The target is an HTH lysR-type domain-containing protein from Vibrionaceae.

Target sequence: MELRQIKYFLAVANSGGVRKASQLLNVTQPAISRQISDLEEELGVLLFDRVSRRLSLTLAGEYYREQMIEIVDSIENATQTVKRVASGSIGNLKLGSVESVLWEGMVPNYLSKFREENPDIAMEMVTDNTVKLLKHIEKGALDCAFVYLFQDLDDSYDFIELRKDKMTLAYPVSWSERIGESITVEQLNSLPFIRFPRVSYPAFYDWQEQKFKSIGLFPSVLHWAHHESSMLALVAAGQGVAIVNSRHVARASPLIRFIPLSEVELHLPLCFVWKNEKIKPVVKRLSNQLVDSLSLLDIT

Starting minibinder sequence: DDDDDATYELNRRRIRLINFQNSLYYFVKRKRDGDGDGDGDRLASLSIYKPYDRSSIASMDREELEDYAREVAERAEEILDELR

Folding the sequences together gives this model.
Amino acid sequence: MELRQIKYFLAVANSGGVRKASQLLNVTQPAISRQISDLEEELGVLLFDRVSRRLSLTLAGEYYREQMIEIVDSIENATQTVKRVASGSIGNLKLGSVESVLWEGMVPNYLSKFREENPDIAMEMVTDNTVKLLKHIEKGALDCAFVYLFQDLDDSYDFIELRKDKMTLAYPVSWSERIGESITVEQLNSLPFIRFPRVSYPAFYDWQEQKFKSIGLFPSVLHWAHHESSMLALVAAGQGVAIVNSRHVARASPLIRFIPLSEVELHLPLCFVWKNEKIKPVVKRLSNQLVDSLSLLDIT
Amino acid sequence: DDDDDATYELNRRRIRLINFQNSLYYFVKRKRDGDGDGDGDRLASLSIYKPYDRSSIASMDREELEDYAREVAERAEEILDELR
């Protein structure tokens, strides 16, 4: 039994005659009739009733037609699925991100749009710090990531800068009368700080030190914290001030106040990063959609 | 497939040019704003504008990108000439 015989049978059954099926298939009427007769012989039953002047399906023919429509549709669907896998419209995406950008704004909105346009892509998401995310990409454990990029990457990587985020000062609400509406570098130098240790992100730490030095800021570190959530918890507890991503302002504890740092530009370049060697089709598709969306992205 | 692959390679060129232009822009801005020495003064006549925004670059075809890459290279040479 061959797929051609089934397609010829369906063409005759659906069009109501061998002549019409012959025109639709661009095949001779004798060739169609031979294939249908061979199919009937193999099945051991007649699918068409030839007693009347009009060609009609037998009861077995009606049942066979119903079953074969579904089977042929399934074959066509499988073919289209294979094409989508090859083009990157189906597959698995192992995506990393720093936590601060996932809860609201551009990144979740873009991922929602990508998911809508690519519903057959399964996504795995890993949240970690930038250094660990880049190591995961290097090892092939992640396909791509959203990171704040402060280190140089070799030519095996590509990246898109999506926006510049800002840092802001967080301080305990109990210090509000002490600090006021603005803060000078001289005041900052008298305050206890909570900071990320250099080992957590050396390039970020060194960049931040250069910026602080340029304005005469020399933070006196009282506490070290490895996550922004830990830093903010220590601020809420009245243990010092911290310079954090300004994206925390909208979600902050009522125990924390924020002041912009107008005297120094502390911009965080949010980037989308991937390796350009042996790239998965799904990553090509995501990067293409990010480029198409660049007109909607701000560089603040 | 082949259409996505061609688009991806063109987009890599766009991305690399955007990244390089941003590096030039912030290099000149930093020298003019923060240095206060002869380098900042020597760069004072150079524009610190971005001649094309990101959406414009994202829509360029291959020939337009090649023309834009030459503009960016010329700008980099102007900066180097001023610094000697």
């Amino acid at each position: 039994m061959e797929l051609r015989q089934i397609k010829y049978f369906l063409a005759v059954a659906n069009s109501g005659g061998v002549r019409k099926a012959s025109q639709l298939l661009n095949v001779t009427q004798p060739a169609i009739s031979r294939q249908i007769s061979d199919l009937e012989e193999e099945l051991g039953v007649l699918l068409f009733d030839r007693v009347s002047r009009r060609l009609s399906l037998t009861l077995a023919g009606e049942y066979y037609r119903e079953q074969m429509i579904e089977i042929v549709d399934s074959i066509e669907n499988a073919t289209q699925t294979v094409k989508r896998v090859a083009s990157g419209s189906i597959g698995n995406l192992k995506l990393g991100s720093v936590e601060s950008v996932l809860w609201e704004g551009m990144v979740p909105n873009y991922l929602s749009k990508f998911r809508e346009e690519n519903p057959d892509i399964a996504m795995e998401m890993v949240t970690d710090n930038t250094v660990k995310l880049l190591k995961h990409i290097e090892k092939g454990a992640l396909d791509c990531a959203f990171v704040y990029l402060f280190q140089d990457l070799d030519d095996s990587y590509d990246f898109i800068e999506l926006r510049k985020d800002k840092m802001t000062l967080a301080y305990p609400v109990s210090w509000s009368e002490r600090i006021g509406e603005s803060i000078t570098v001289e005041q900052l130098n008298s305050l206890p700080f909570i900071r990320f240790p250099r080992v957590s992100y050396p390039a970020f730490y060194d960049w931040q030190e250069q910026k602080f030095k340029s304005i005469g800021l020399f933070p006196s570190v009282l506490h070290w914290a490895h996550h922004e959530s830990s830093m903010l918890a220590l601020v809420a507890a009245g243990q010092g001030v911290a310079i954090v991503n300004s994206r925390h302002v909208a979600r902050a504890s009522p125990l924390i106040r924020f002041i912009p740092l107008s005297e120094v530009e502390l911009h965080l370049p949010l980037c989308f990063v991937w390796k350009n060697e042996k790239i998965k089709p799904v990553v090509k598709r995501l990067s293409n959609q990010l480029v198409d969306s660049l007109s909607l992205l701000d560089i603040t | 497939d082949d259409d996505d692959d061609a688009t991806y390679e063109l987009n890599r060129r766009r991305i690399r040019l955007i990244n390089f232009q941003n590096s030039l822009y912030y290099f000149v801005k930093r020298k003019r704003d923060g240095d206060g020495d002869g380098d900042g003064d020597r760069l004072a006549s150079l524009s610190i504008y971005k001649p094309y925004d990101r959406s414009s670059i994202a829509s360029m075809d291959r020939e337009e990108l090649e023309d834009y890459a030459r503009e960016v290279a010329e700008r980099a040479e102007e900066i180097l000439d001023e610094l000697r």

All structures, and the effects of all sequence changes, are computed predictions rather than measurements.

The first candidate substitutes R to K at position 16, in binder helix 1, and the predicted effect on binding is neutral. Arginine forms a salt bridge with target D158, which the shorter lysine only grazes. Keeping the positive charge may be enough. The starting design is retained.

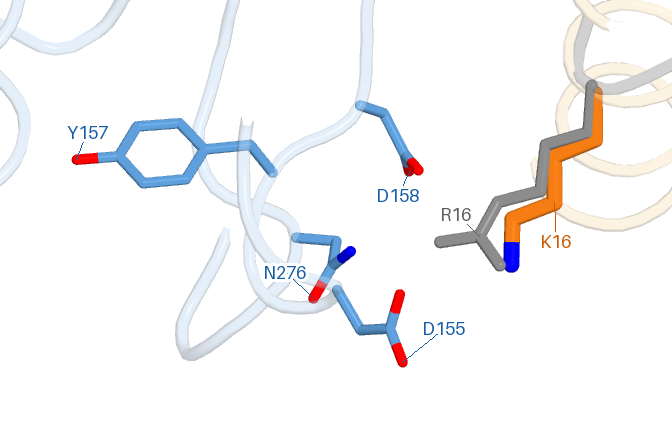
R to K at position 16 near target D155 and D158, with the old side chain gray, the new one orange and target residues blue. The close-ups each come from a single predicted structure, whose polar contacts are dashed; a bond that most other predictions lack is treated as absent in the text.

With S to A at position 55, in helix 3, predicted binding strength seems higher than for the starting design. Alanine keeps serine's packing against target S295 and adds packing and a backbone hydrogen bond with target D298, perhaps because the smaller side chain allows a closer approach. The substitution is carried forward.

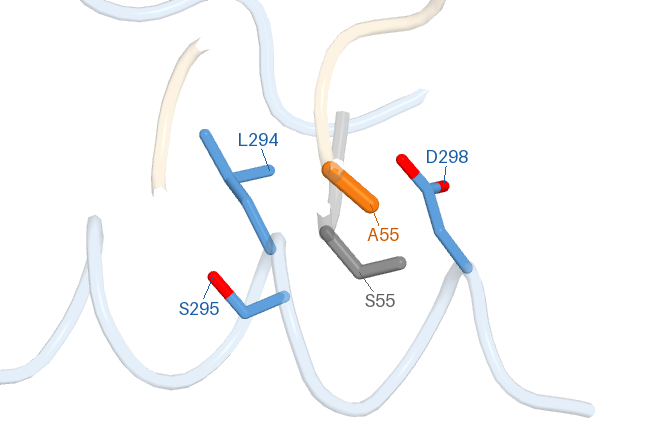
S to A at position 55, with target S295 and D298.

The next candidate combines T to F at position 7, Y to S at 8, R to L at 12 and R to H at 16, and is predicted to bind far more loosely. It cannot be placed reliably and is discarded. Previously, binder T7 lay against target N288, binder Y8 against target W274, I279 and K284, and both arginines paired with target D158. Losing the tyrosine ring and the charges plausibly matters, but no single substitution can be blamed.

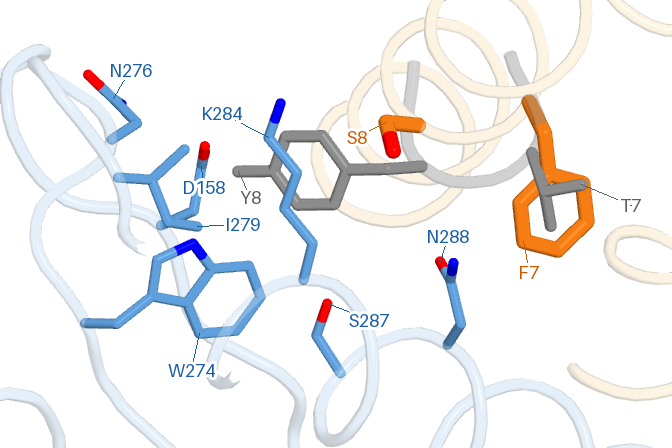
Y to S at position 8 and T to F at 7, overlaid on the earlier pose near target W274 and N288.

For N to S at position 11, in helix 1, the modelled interface is likely far worse than that of the best design so far. Asparagine hydrogen-bonds to target N288 and rests against target V291, whereas the serine variant has no dependable binding geometry. Serine may be too short to reach these partners, and asparagine stays.

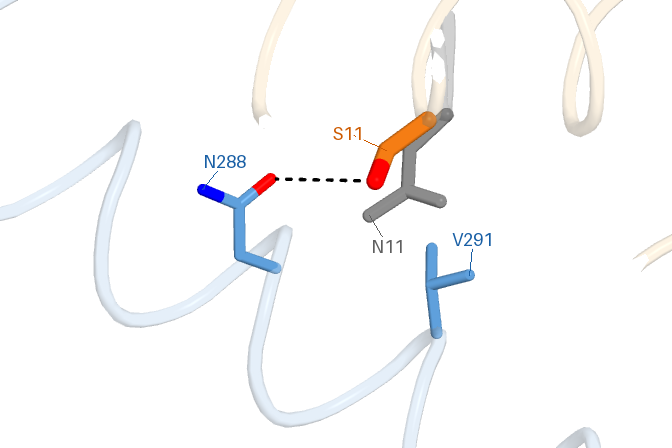
N to S at position 11, with target N288 and V291.

What N to I at position 19 does to predicted binding is weaken it greatly. Isoleucine still touches target F159 from helix 1, but cannot make asparagine's hydrogen bond to that residue's backbone. This target strand appears to need a polar partner, and the substitution is dropped.

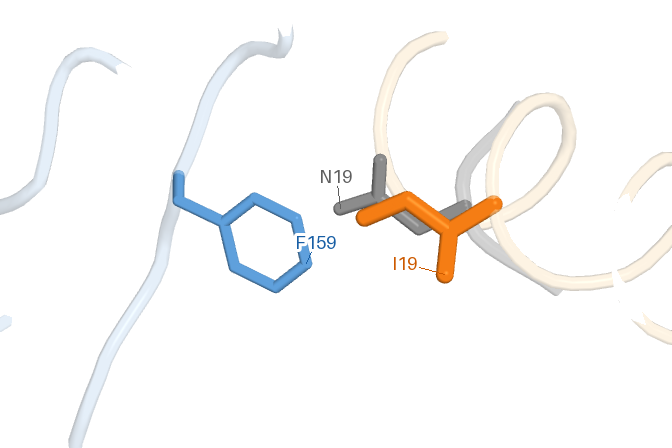
N to I at position 19, with target F159.

The computed effect of R to M at position 16 is unfavorable for binding. In the best design so far, arginine bonds to the backbone of target D155 and pairs with target D158. Methionine finds no lasting contact, and binder A55 also loses its bond to target D298. Since lysine is tolerated, charge is the likely requirement. Arginine remains.

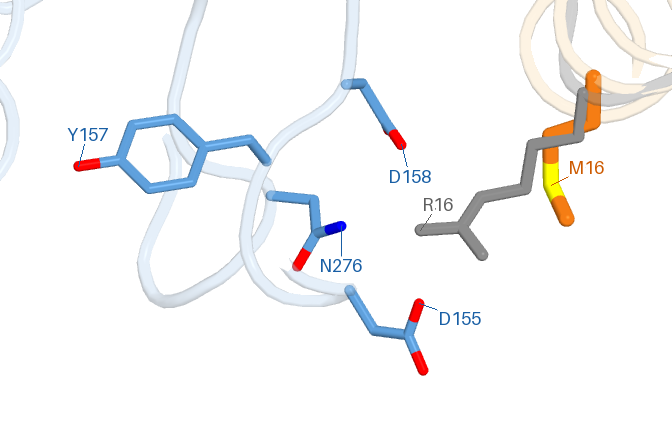
R to M at position 16, with target D155 and D158.

With R to K at position 54, in helix 3, expected binding strength seems level with the best design so far. Both side chains lie against target L294, but lysine exchanges a hydrogen bond to the backbone of target E161 for a salt bridge with its side chain. The trade appears even and is not adopted.

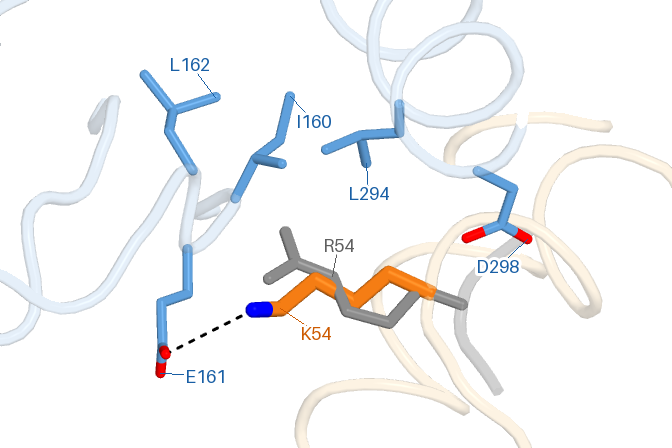
R to K at position 54, with target E161 and L294.

Given N to M at position 11, the binder is predicted to hold the target far more loosely. Methionine contacts target S287, N288 and V291 but gives up the hydrogen bond to N288. Binder D4, T7 and Y8 each lose a contact too, suggesting that the longer side chain disturbs the seating of helix 1. Asparagine is again kept.

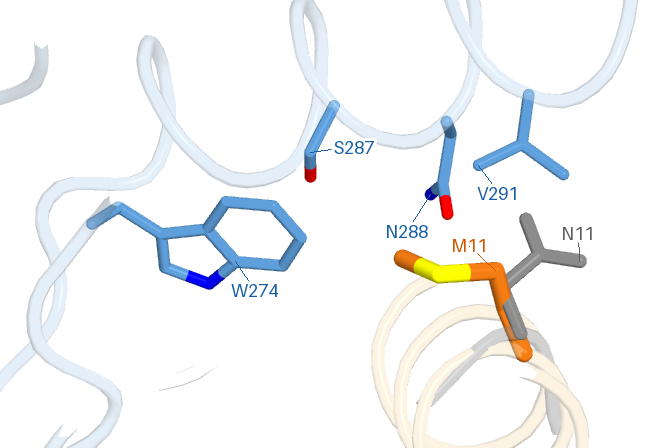
N to M at position 11, with target S287, N288 and V291.

For T to Y at position 7, Y to H at 8, N to F at 19 and A to W at 55 together, the computed interface is likely far worse. No trustworthy arrangement emerges, and the candidate is set aside. Possible causes include losing binder Y8's contacts around target W274, losing the bond to target F159, and crowding target S295 and D298 with tryptophan.

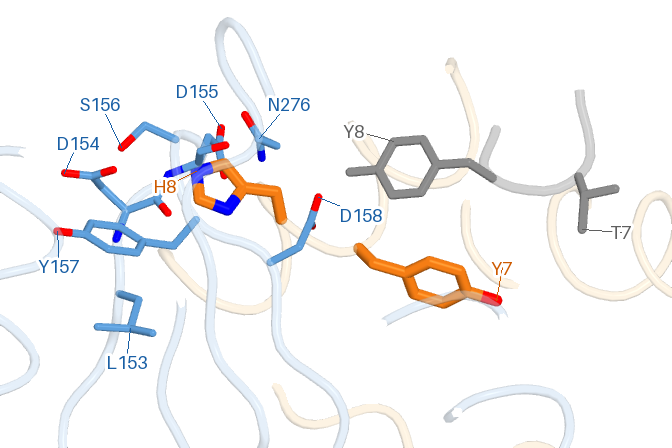
Y to H at position 8 and T to Y at 7, overlaid on the earlier pose with target D158 and N276.

What R to E at position 75, in helix 4, does to predicted binding is strengthen it. Neither residue steadily touches the target. Elsewhere, binder D53 loses a close, like-charge approach to target D298, while binder A55 loses its hydrogen bond to that residue. The contacts do not clearly explain the gain, but the substitution is carried forward.

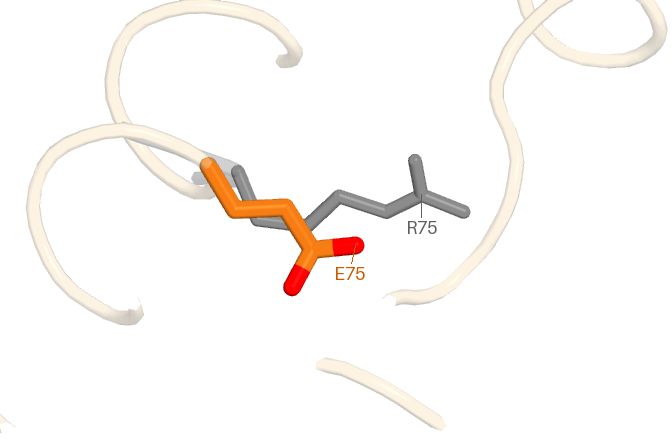
R to E at position 75, with no target residue near enough to draw.

The joint effect of D to N at positions 1 and 4, T to R at 7 and A to Q at 58 is predicted to be unfavorable for binding. Binder N1 meets target S87, binder R7 pairs with target D292, and binder Q58 hydrogen-bonds to target V291 and S295. However, position 4 trades its salt bridge with target R285 for a hydrogen bond to target N288, and binder A55 leaves target S295. These losses may outweigh the additions, and none of the substitutions is kept.

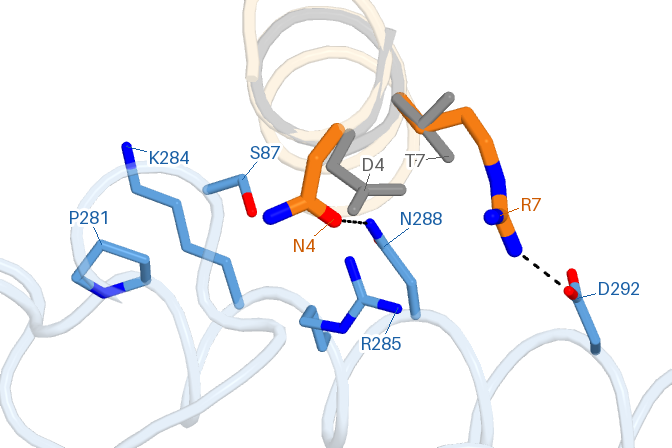
D to N at position 4 and T to R at 7, with target R285, N288 and D292.

With A to L at position 58, in helix 3, modelled binding strength seems level with the best design so far. Alanine only brushes target V291 and L294, while leucine settles against both, along with target I160 and S295. Although leucine suits this largely hydrophobic patch, the added packing brings no evident gain, and alanine stays.

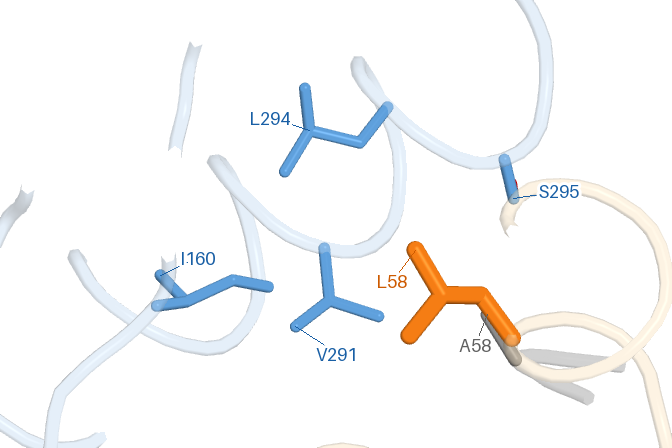
A to L at position 58, with target I160, V291, L294 and S295.

A candidate bearing D to E at position 4, Y to H at 8, I to L at 15 and R to Y at 16 is expected to bind far more loosely. Its placement is uncertain, and it is discarded. The original residues supply salt bridges to target R285 and D158 and packing around target I160 and W274, so helix 1 may lose several supports at once.

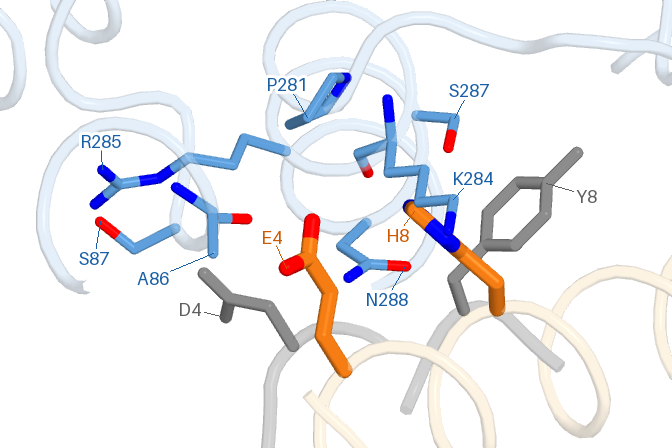
Y to H at position 8 and D to E at 4, overlaid on the earlier pose near target K284 and R285.

For S to R at position 59, in helix 3, the predicted interface is likely worse than that of the best design so far. Serine has no stable partner, whereas arginine lies against target S295 and bonds to its backbone. These contacts do not account for the decline. Serine is retained.

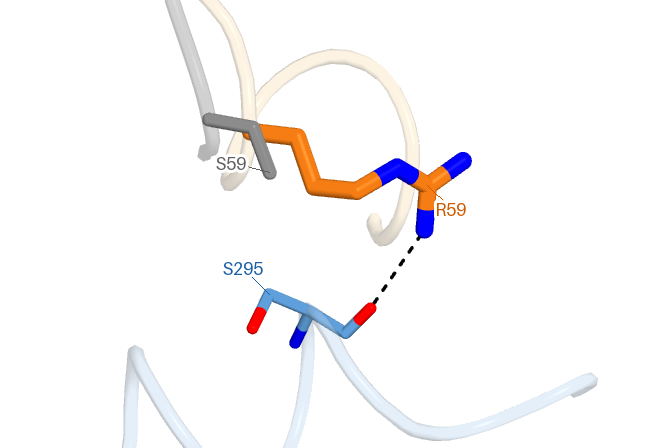
S to R at position 59, with target S295.

Together, D to G at position 1, R to Q at 54, A to L at 58 and S to R at 59 strengthen predicted binding. Glycine sheds marginal contacts with target A86 and S87. Glutamine loses the salt bridge that arginine now makes with target D298, but keeps the bond to target E161's backbone and gains packing against target I160. Binder L58 and R59 repeat their earlier contacts. Since neither helps alone, the gain presumably comes from position 1, position 54 or the combination. All four are kept.

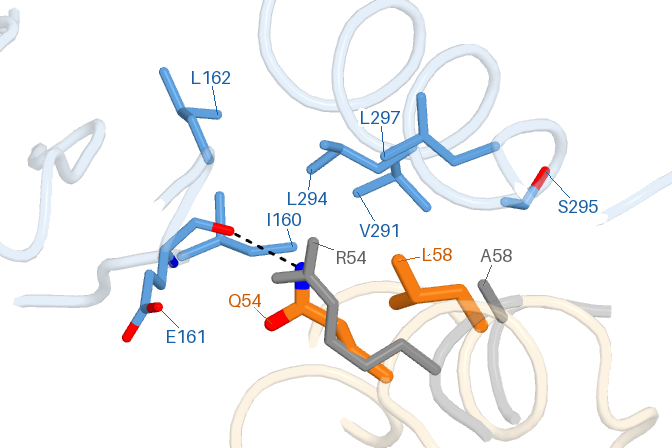
R to Q at position 54 and A to L at 58, with target I160, E161, V291 and L294.

This candidate is the best overall, with predicted binding far better than the start's and a confidently modelled interface. It carries G1, Q54, A55, L58, R59 and E75.

Final sequence: GDDDDATYELNRRRIRLINFQNSLYYFVKRKRDGDGDGDGDRLASLSIYKPYDQASILRMDREELEDYAREVAEEAEEILDELR

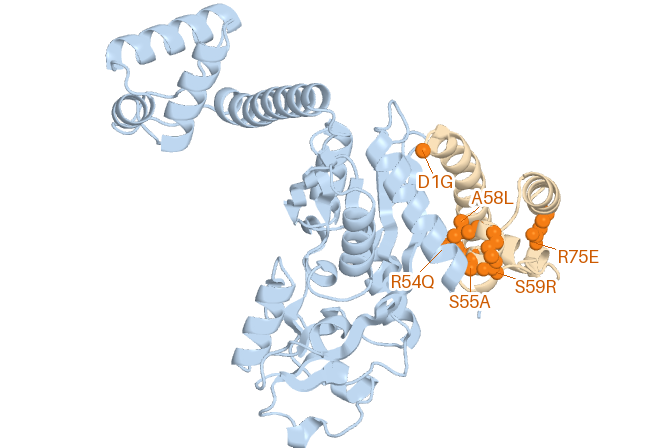
The final complex, with the target pale blue, the binder pale orange and side chains that differ from the start as orange spheres.

The predictions favor a binder that preserves the contact face of helix 1. The clearest preferences are hydrogen-bonding asparagines at positions 11 and 19, facing target N288 and the F159 backbone, and a positive charge at 16 near target D158. The binder's acidic D4, aromatic Y8, basic R12 and hydrophobic I15 also appear to carry the interface, although they are changed only in groups.

Helix 3 is more accommodating. The predictions favor a small alanine at 55 and, as a set with G1, glutamine at 54, leucine at 58 and arginine at 59. Away from the interface, they prefer glutamate to arginine at 75. They argue against hydrophobic replacements at 11, 16 or 19, against shortening residue 11, against changing several helix 1 contacts at once, and against assuming that more contacts mean higher predicted affinity.